The target is a UspA domain-containing protein, possibly a single domain of it: MIEQVLVAMDDSEMAERALEYALEVHPDAEITVLYVAGEPSPMMGRALEMALEDDIEAVAREEAESIFESAGELAAERGVDLDTDVDVGSPAKSIIERAENFDAVVLGSHGGDLRSRLLMGNVAERVTRAAPVPVTVVR

The starting design is a 70-residue minibinder: SYPNYDVLLVVIDKDGNVALQGIRFDDEYDVATVYPLSGNVVIDPDNIKRIEVEPDPDNPGREIITVYLN

This is the structural model for those sequences.
């Protein structure tokens, strides 16, 4: 029985689809939304800004607040309260570390790596290989 | 027990270690779910030796995808 579900979110449209999927198919589960700041993938420019010490935690917290507010609105449409969690670092590592405490993980894909044909983005590939629970990748 | 899945993914490293995953596609929601069946082998896309695809003789409609790593 799926009772606790982890949804990994960033500020993308695919992350919202991941949450909508979890709310639709796991309506009775406790859903925790995880935001992980400090992802180097957006480009060197954003990574450099986050390396500037005086802004890192403030930027991460501001990004998380906006994402959690949007997530809360989606959940409220279905009468659901969400739990929330924030981390700084690698999204794949943060998700994998938490996965054993949940029955399922749901995350969005930023498109697949065409070489793999296994529905893999970098985060999705790492999480699906290492997580000890089912992982759903929303396209 | 695990649900029906559409692809059995078999990953075999250079030392013969094997990891198995089940992949289920759901066209209604446009999602893929990966079930950890057995083993724990890291796939490095730059370290793939070859990939074989074949129908599962015991399960019509299922494919077996075997990934051999260098």
């Amino acid at each position: 029985m799926i009772e606790q579900v982890l949804v990994a979110m960033d500020d993308s449209e695919m992350a919202e689809r991941a949450l909508e999927y979890a709310l639709e198919v796991h309506p009775d589960a406790e859903i925790t939304v995880l935001y992980v700041a400090g992802e180097p993938s957006p480009m060197m420019g954003r990574a450099l800004e986050m390396a500037l010490e005086d802004d890192i935690e403030a930027v991460a917290r501001e990004e998380a607040e906006s994402i959690f507010e949007s997530a809360g609105e989606l959940a409220a449409e279905r009468g659901v309260d969400l739990d929330t969690d924030v981390d700084v670092g690698s999204p794949a590592k943060s998700i994998i570390e938490r996965a054993e405490n949940f029955d399922a993980v749901v995350l969005g894909s930023h498109g697949g790596d065409l070489r793999s044909r296994l529905l893999m983005g970098n985060v999705a590939e790492r999480v699906t290989r290492a997580a000890p629970v089912p992982v759903t990748v929303v396209r | 027990s695990y649900p029906n899945y559409d692809v059995l993914l078999v990953v075999i490293d250079k030392d013969g270690n094997v990891a198995l995953q089940g992949i289920r596609f759901d066209d209604e929601y446009d999602v893929a779910t990966v079930y950890p069946l057995s083993g724990n082998v890291v796939i490095d896309p730059d370290n793939i030796k070859r990939i074989e695809v074949e129908p599962d003789p015991d399960n019509p409609g299922r494919e077996i995808i075997t990934v051999y790593l260098n």

The site is a target strand running from V135 to V138, with its neighbouring loops and helices. The binder's third strand lies alongside it, with D30, A32 and V34 forming backbone hydrogen bonds to target R139, V137 and V135. Each trial mutates the running best, at first the starting design, and is compared with it. Nothing here rests on measurement: every structure and outcome is a prediction.

Problem. Binder V34 pairs its backbone with target V135 and packs against target T128. What does V34I do?

Solution. The variant is predicted to bind more weakly, and it cannot be placed reliably on the target. Isoleucine is only one carbon larger than valine, so room beside the paired strands may be tight.

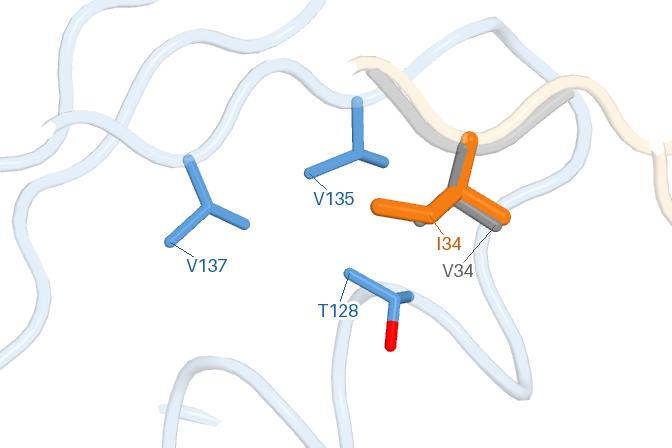
V34I near target T128, V135 and V137, with the old side chain gray, the new one orange and target residues blue. Each close-up shows one of several predicted models, with close polar atoms joined by dashes; the description keeps to bonds found in a majority of the models.

Problem. In a binder loop, P45 rests on target E125, while D44 has no lasting contact. How do D44T and P45L fare together?

Solution. Predicted affinity falls, and the binding position becomes uncertain. Losing proline's rigidity could loosen the loop, but the lost charge at 44 might also matter.

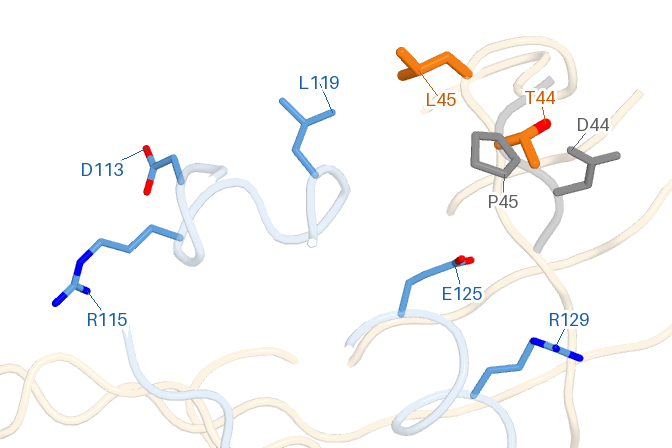
P45L and D44T with target R115, L119, E125 and R129.

Problem. Binder A32 pairs with target V137, and binder P36 lies against target P132 and V133. What follows from A32W and P36F?

Solution. This is expected to be a weaker binder, with no dependable arrangement on the target. Either large aromatic ring could crowd the strand pairing.

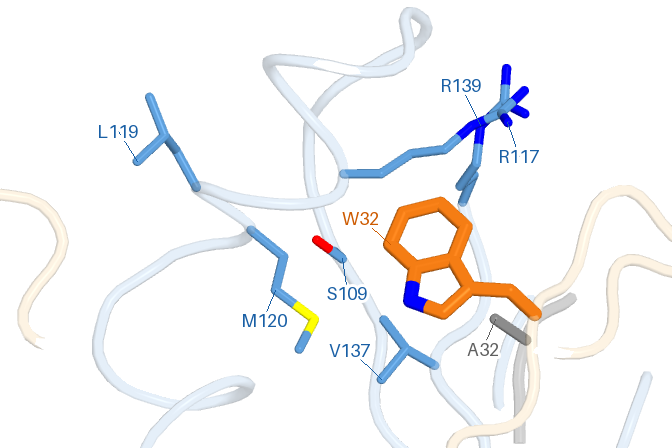
A32W among target L119, M120, V137 and R139.

Problem. Binder L9 grazes target L118, and binder Q21 hydrogen-bonds to the backbone of target T128. What about L9F with Q21D?

Solution. The pair is predicted to bind more weakly, and its placement is unresolved. Aspartate is shorter than glutamine and cannot donate a hydrogen bond to a backbone carbonyl, though the added bulk at 9 may contribute too.

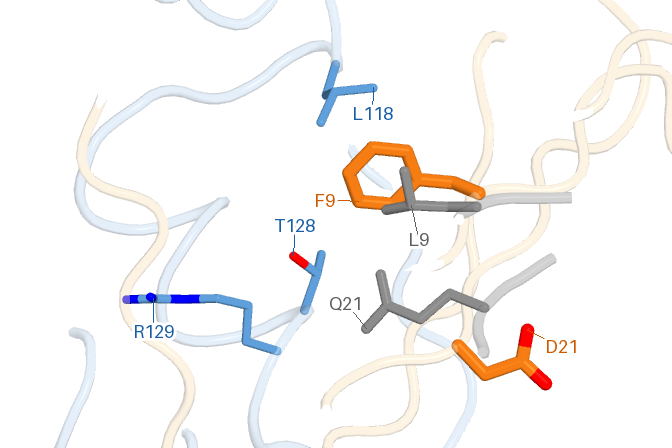
Q21D and L9F near target L118, T128 and R129, with the variant laid onto the earlier design's pose.

Problem. Next to the paired A32, binder T33 both hydrogen-bonds to and packs against target T136. What happens with A32V and T33M?

Solution. Predicted affinity drops, and no trustworthy complex emerges. Methionine lacks threonine's hydroxyl and valine needs more room than alanine, so either could disturb the strand.

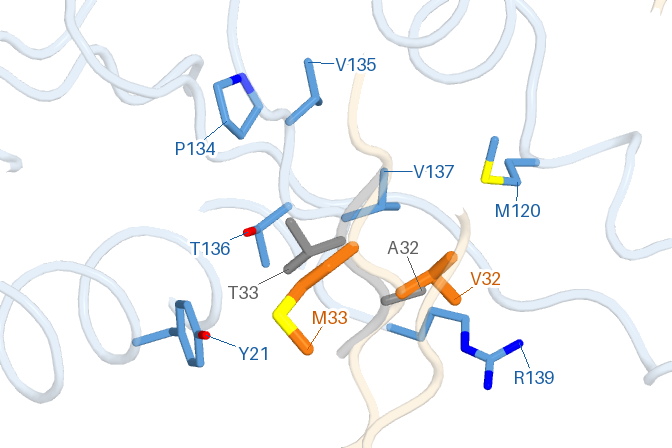
A32V and T33M beside target Y21, V135, T136 and V137.

Problem. Binder Q21 reaches the backbone of target T128, and binder I43 leans on target R129. What is the effect of Q21F and I43V?

Solution. A weaker binder is expected, with its position in doubt. The phenylalanine ring cannot replace glutamine's hydrogen bond and valine offers less packing surface, but their effects cannot be separated.

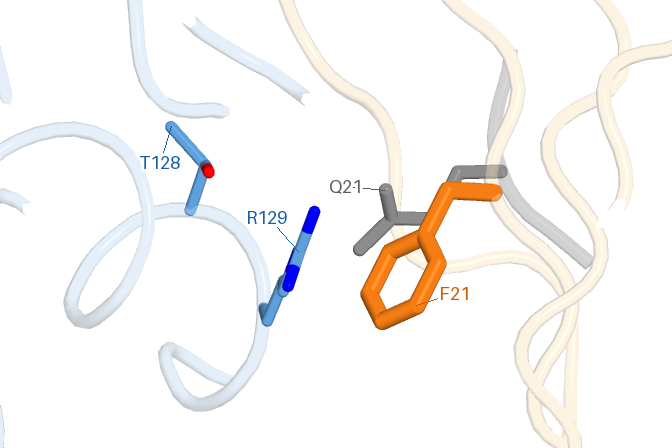
Q21F beside target T128 and R129.

Problem. Binder Y29 covers target Y21, E24 and V25, while binder T33 engages target T136. How does Y29A with T33V compare?

Solution. It is predicted to bind more weakly and finds no convincing placement. Alanine removes a broad ring, and valine keeps threonine's shape without its hydroxyl. Either loss could be responsible.

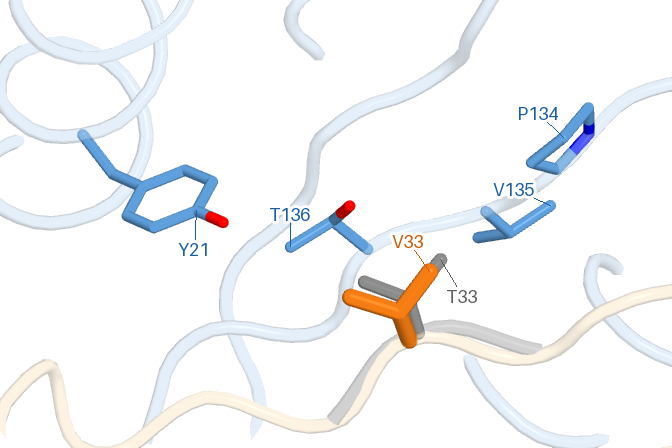
T33V near target Y21, P134, V135 and T136.

Problem. Binder V42, in a loop, only brushes target R129. What does V42P do?

Solution. Predicted affinity rises sharply, and V42P is carried forward. The proline has no steady contact of its own, but the binder shifts. Its F25 now packs on target L118 and its V34 on target L119, while its I43 leaves target R129 and its D58 comes near the like-charged target E125. Proline restricts the backbone, so it probably acts by shaping the loop.

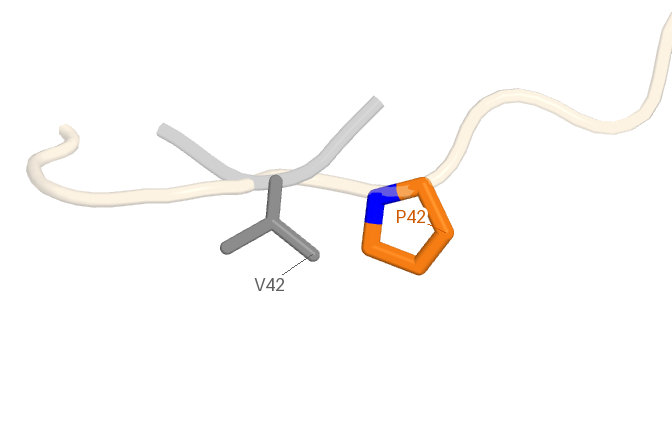
V42P, with the old binder laid onto the new pose and no target residue close enough to draw.

Problem. Binder Q21 still hydrogen-bonds to the backbone of target T128, and binder I43 now has no stable partner. What comes of Q21K and I43Y?

Solution. The variant is predicted to bind more tightly and becomes the running best. K21 hydrogen-bonds to the backbone of target R129 and A131 and packs along R129. Y43 lies on target A92, K93, I96 and A130.

The binder shifts again, so that its P45 and D46 make backbone hydrogen bonds to target R126, and D46 to target R129 as well. Binder D58 moves away from target E125, while binder T33 and V34 lose their packing on target T136 and L119, respectively. Lysine plausibly suits the exposed carbonyls at a helix end, and tyrosine a largely nonpolar patch, but neither can take sole credit.

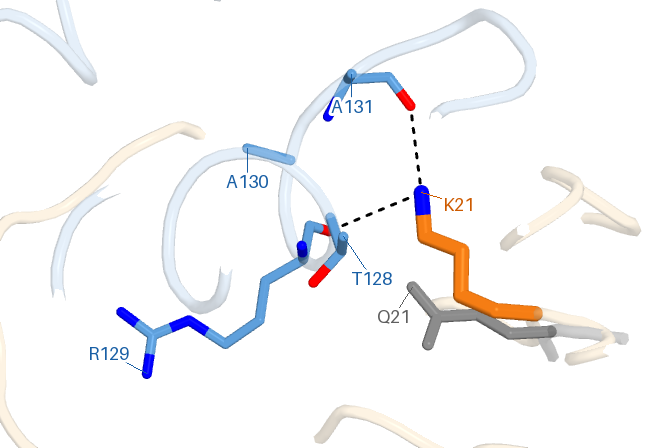
Q21K with target T128, R129, A130 and A131.

Problem. Binder V41 makes glancing contact with target A130. What changes with V41I?

Solution. A much weaker binder is expected. I41 just skims target R129, and binder Y43 loses its packing on target K93, I96 and A130. The extra carbon seems to unsettle the loop that presents the tyrosine.

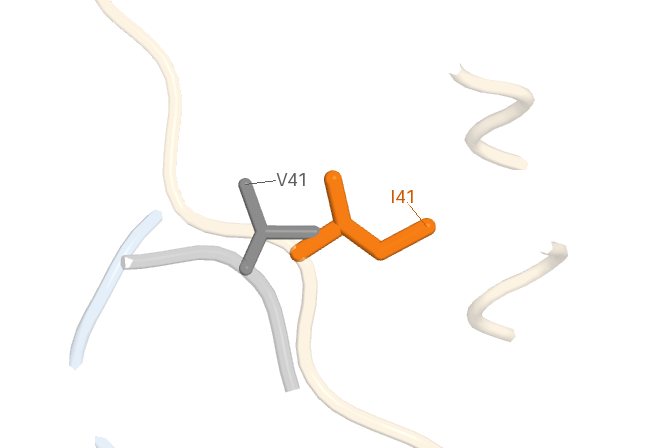
V41I, with no target residue close enough to draw.

Problem. Binder D30 pairs with and packs against target R139, and binder Y35 rests on target P134. How do D30S and Y35F fare?

Solution. Predicted affinity declines. S30 keeps the backbone pairing but not the packing, and F35 still rests on target P134. Binder K21 gains a hydrogen bond to the backbone of target T128, but binder D46 and N47 lose theirs to target R126, and binder Y43 leaves target K93. Removing a negative charge beside an arginine may be the cost, though the tyrosine's hydroxyl goes at the same time.

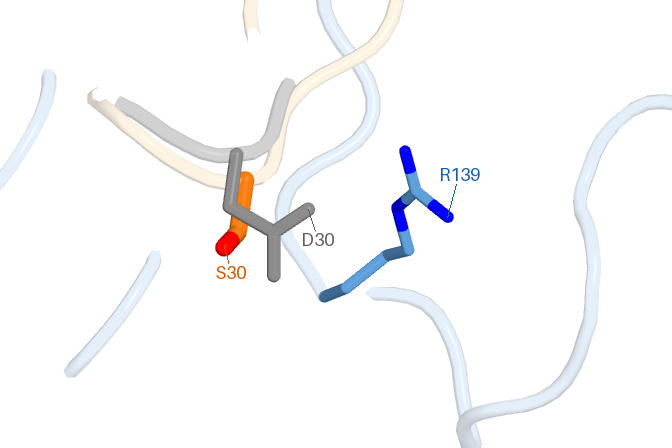
D30S beside target R139.

Problem. Binder D30 sits against target R139, and binder V31 nestles among target Y21, T136 and V138. What results from D30E and V31M?

Solution. The design is predicted to bind far more weakly, and no reliable complex is found. Charge is preserved, but both side chains lengthen, and methionine lacks the branching that favors a strand. A poorer fit at either position is plausible.

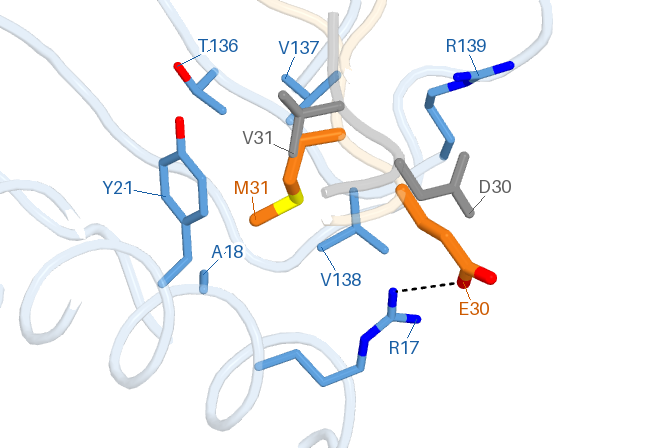
V31M and D30E near target Y21, T136, V138 and R139.

Problem. Binder N40 has no regular contact, and binder D44 lightly touches target R126 and R129. What do N40H and D44E bring?

Solution. Predicted affinity falls steeply. E44 forms salt bridges with both arginines, and H40 grazes target A130. New packing joins binder Y2, T33 and Y43 to target P134, T136 and R129, respectively. However, binder K21 loses its hydrogen bond to target A131, binder P36 leaves target P132, and binder Y43 leaves target K93. The new contacts apparently fail to pay for those displaced.

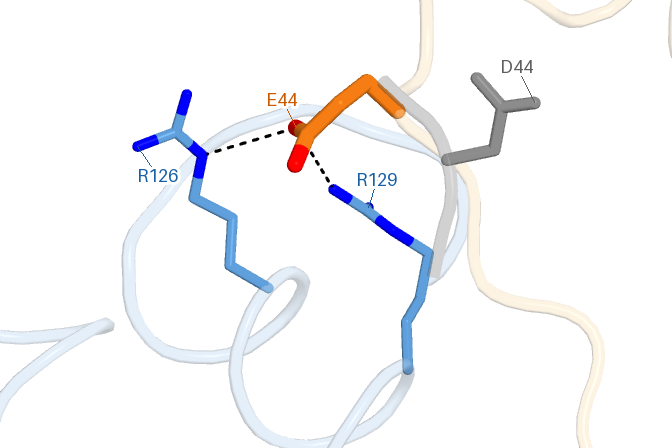
D44E with target R126 and R129, the old binder laid onto the new pose.

Problem. Binder V31 packs among target Y21, T136 and V138, while binder S38 makes no sustained contact. What about V31T with S38E?

Solution. This is expected to be a stronger binder, and both mutations are kept. T31, similar in shape to valine, touches the same residues, and E38 still has no steady partner. The contacts do not explain the gain.

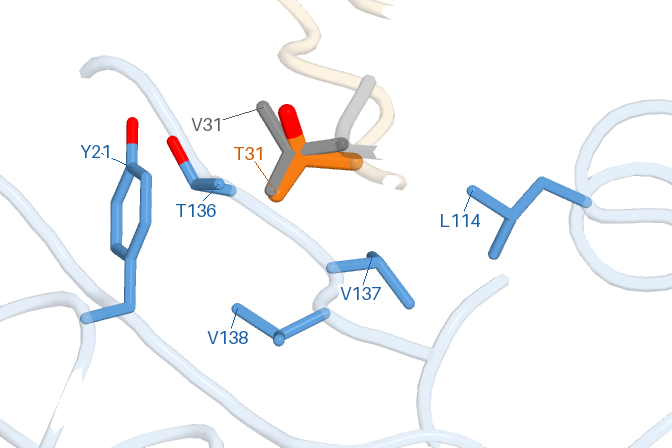
V31T among target Y21, T136, V137 and V138.

Problem. In the running best, binder T33 hydrogen-bonds to and packs on target T136, and binder D46 makes a backbone hydrogen bond to target R129. What happens with T33A and D46I?

Solution. Much weaker binding is predicted, and the binder's placement becomes unreliable. Alanine removes the hydroxyl, as methionine and valine did at 33, while isoleucine replaces an acid near target arginines. Either could account for the drop.

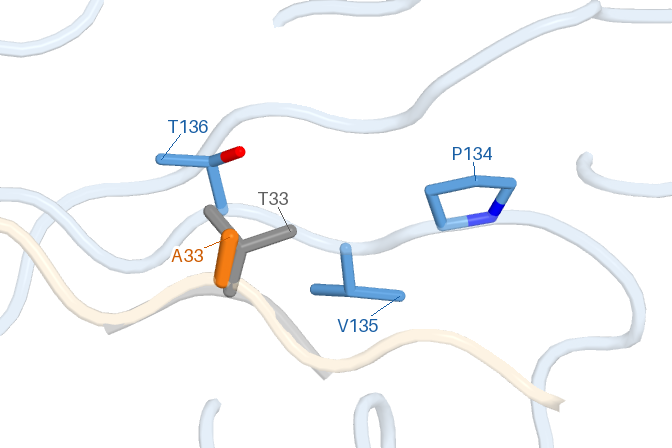
T33A beside target P134, V135 and T136.

Problem. Binder Y43 lies on target I96 and A130. What does Y43M do?

Solution. The variant is predicted to bind more weakly. M43 touches both residues and target K93 too, so a flat, rigid ring probably suits this patch better than a flexible chain.

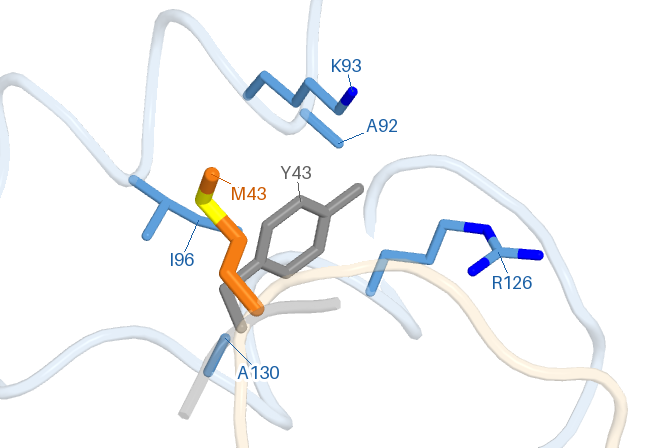
Y43M near target A92, K93, I96 and A130.

Problem. Binder F25 packs against target L114 and R115, and binder Y43 against target I96 and A130. How does F25G combined with Y43M fare?

Solution. Predicted affinity drops heavily. G25 has no lasting contact, and M43 keeps only target I96. Binder P45 and N47 lose their hydrogen bonds to target R126, and binder I48 leaves target E125. Since Y43M alone costs less, F25G probably adds to the loss by removing a ring and loosening its strand.

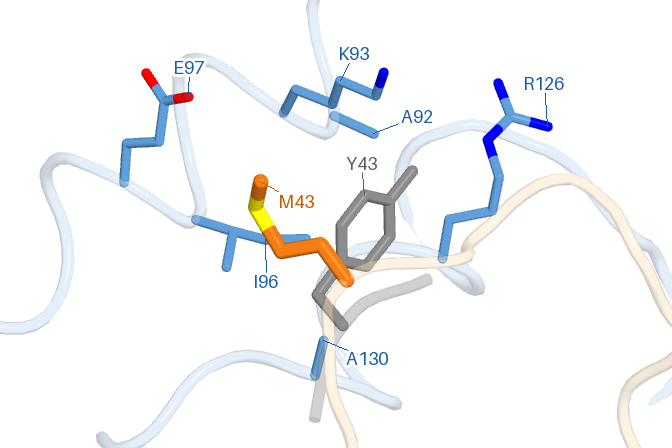
Y43M near target K93, I96, R126 and A130.

The overall best design carries Q21K, V31T, S38E, V42P and I43Y. It is predicted to bind far more tightly than the starting design, with a confidently modelled interface: SYPNYDVLLVVIDKDGNVALKGIRFDDEYDTATVYPLEGNVPYDPDNIKRIEVEPDPDNPGREIITVYLN

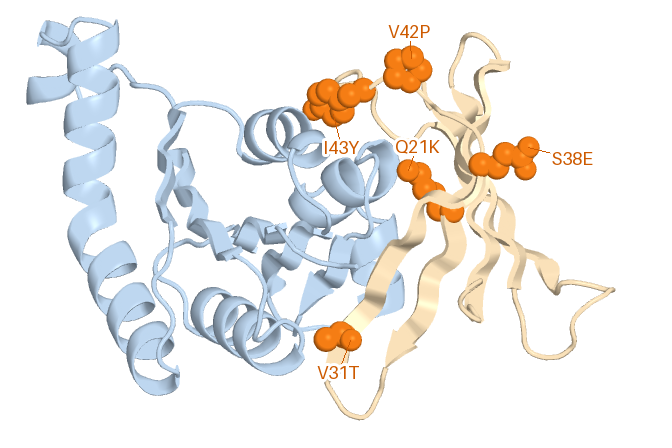
The whole final complex, with the target pale blue, the binder pale orange and side chains that differ from the start as orange spheres.

For this target, the predictions favor a binder strand paired with target V135, V137 and R139 and lined with compact side chains: aspartate at 30 for a salt bridge to target R139, threonine at 31, alanine at 32, threonine at 33 to hydrogen-bond with target T136, and valine at 34. Around it they favor binder K21 reaching the backbone of target R129 and A131, and aromatic rings on the flanks, with binder F25 on target L114 and R115, binder Y29 on target Y21, E24 and V25, and binder Y43 on target I96 and A130. Proline at 42 appears to set the loop whose residues 45 to 47 hydrogen-bond to target R126 and R129.

Many of these preferences come from paired mutations, and the clearest single-position evidence is at binder positions 34, 41, 42 and 43. The predictions argue against enlarging V34 or V41, adding bulk along the paired strand, removing the hydroxyl at 33 or the flanking rings, and gaining salt bridges at the expense of existing contacts.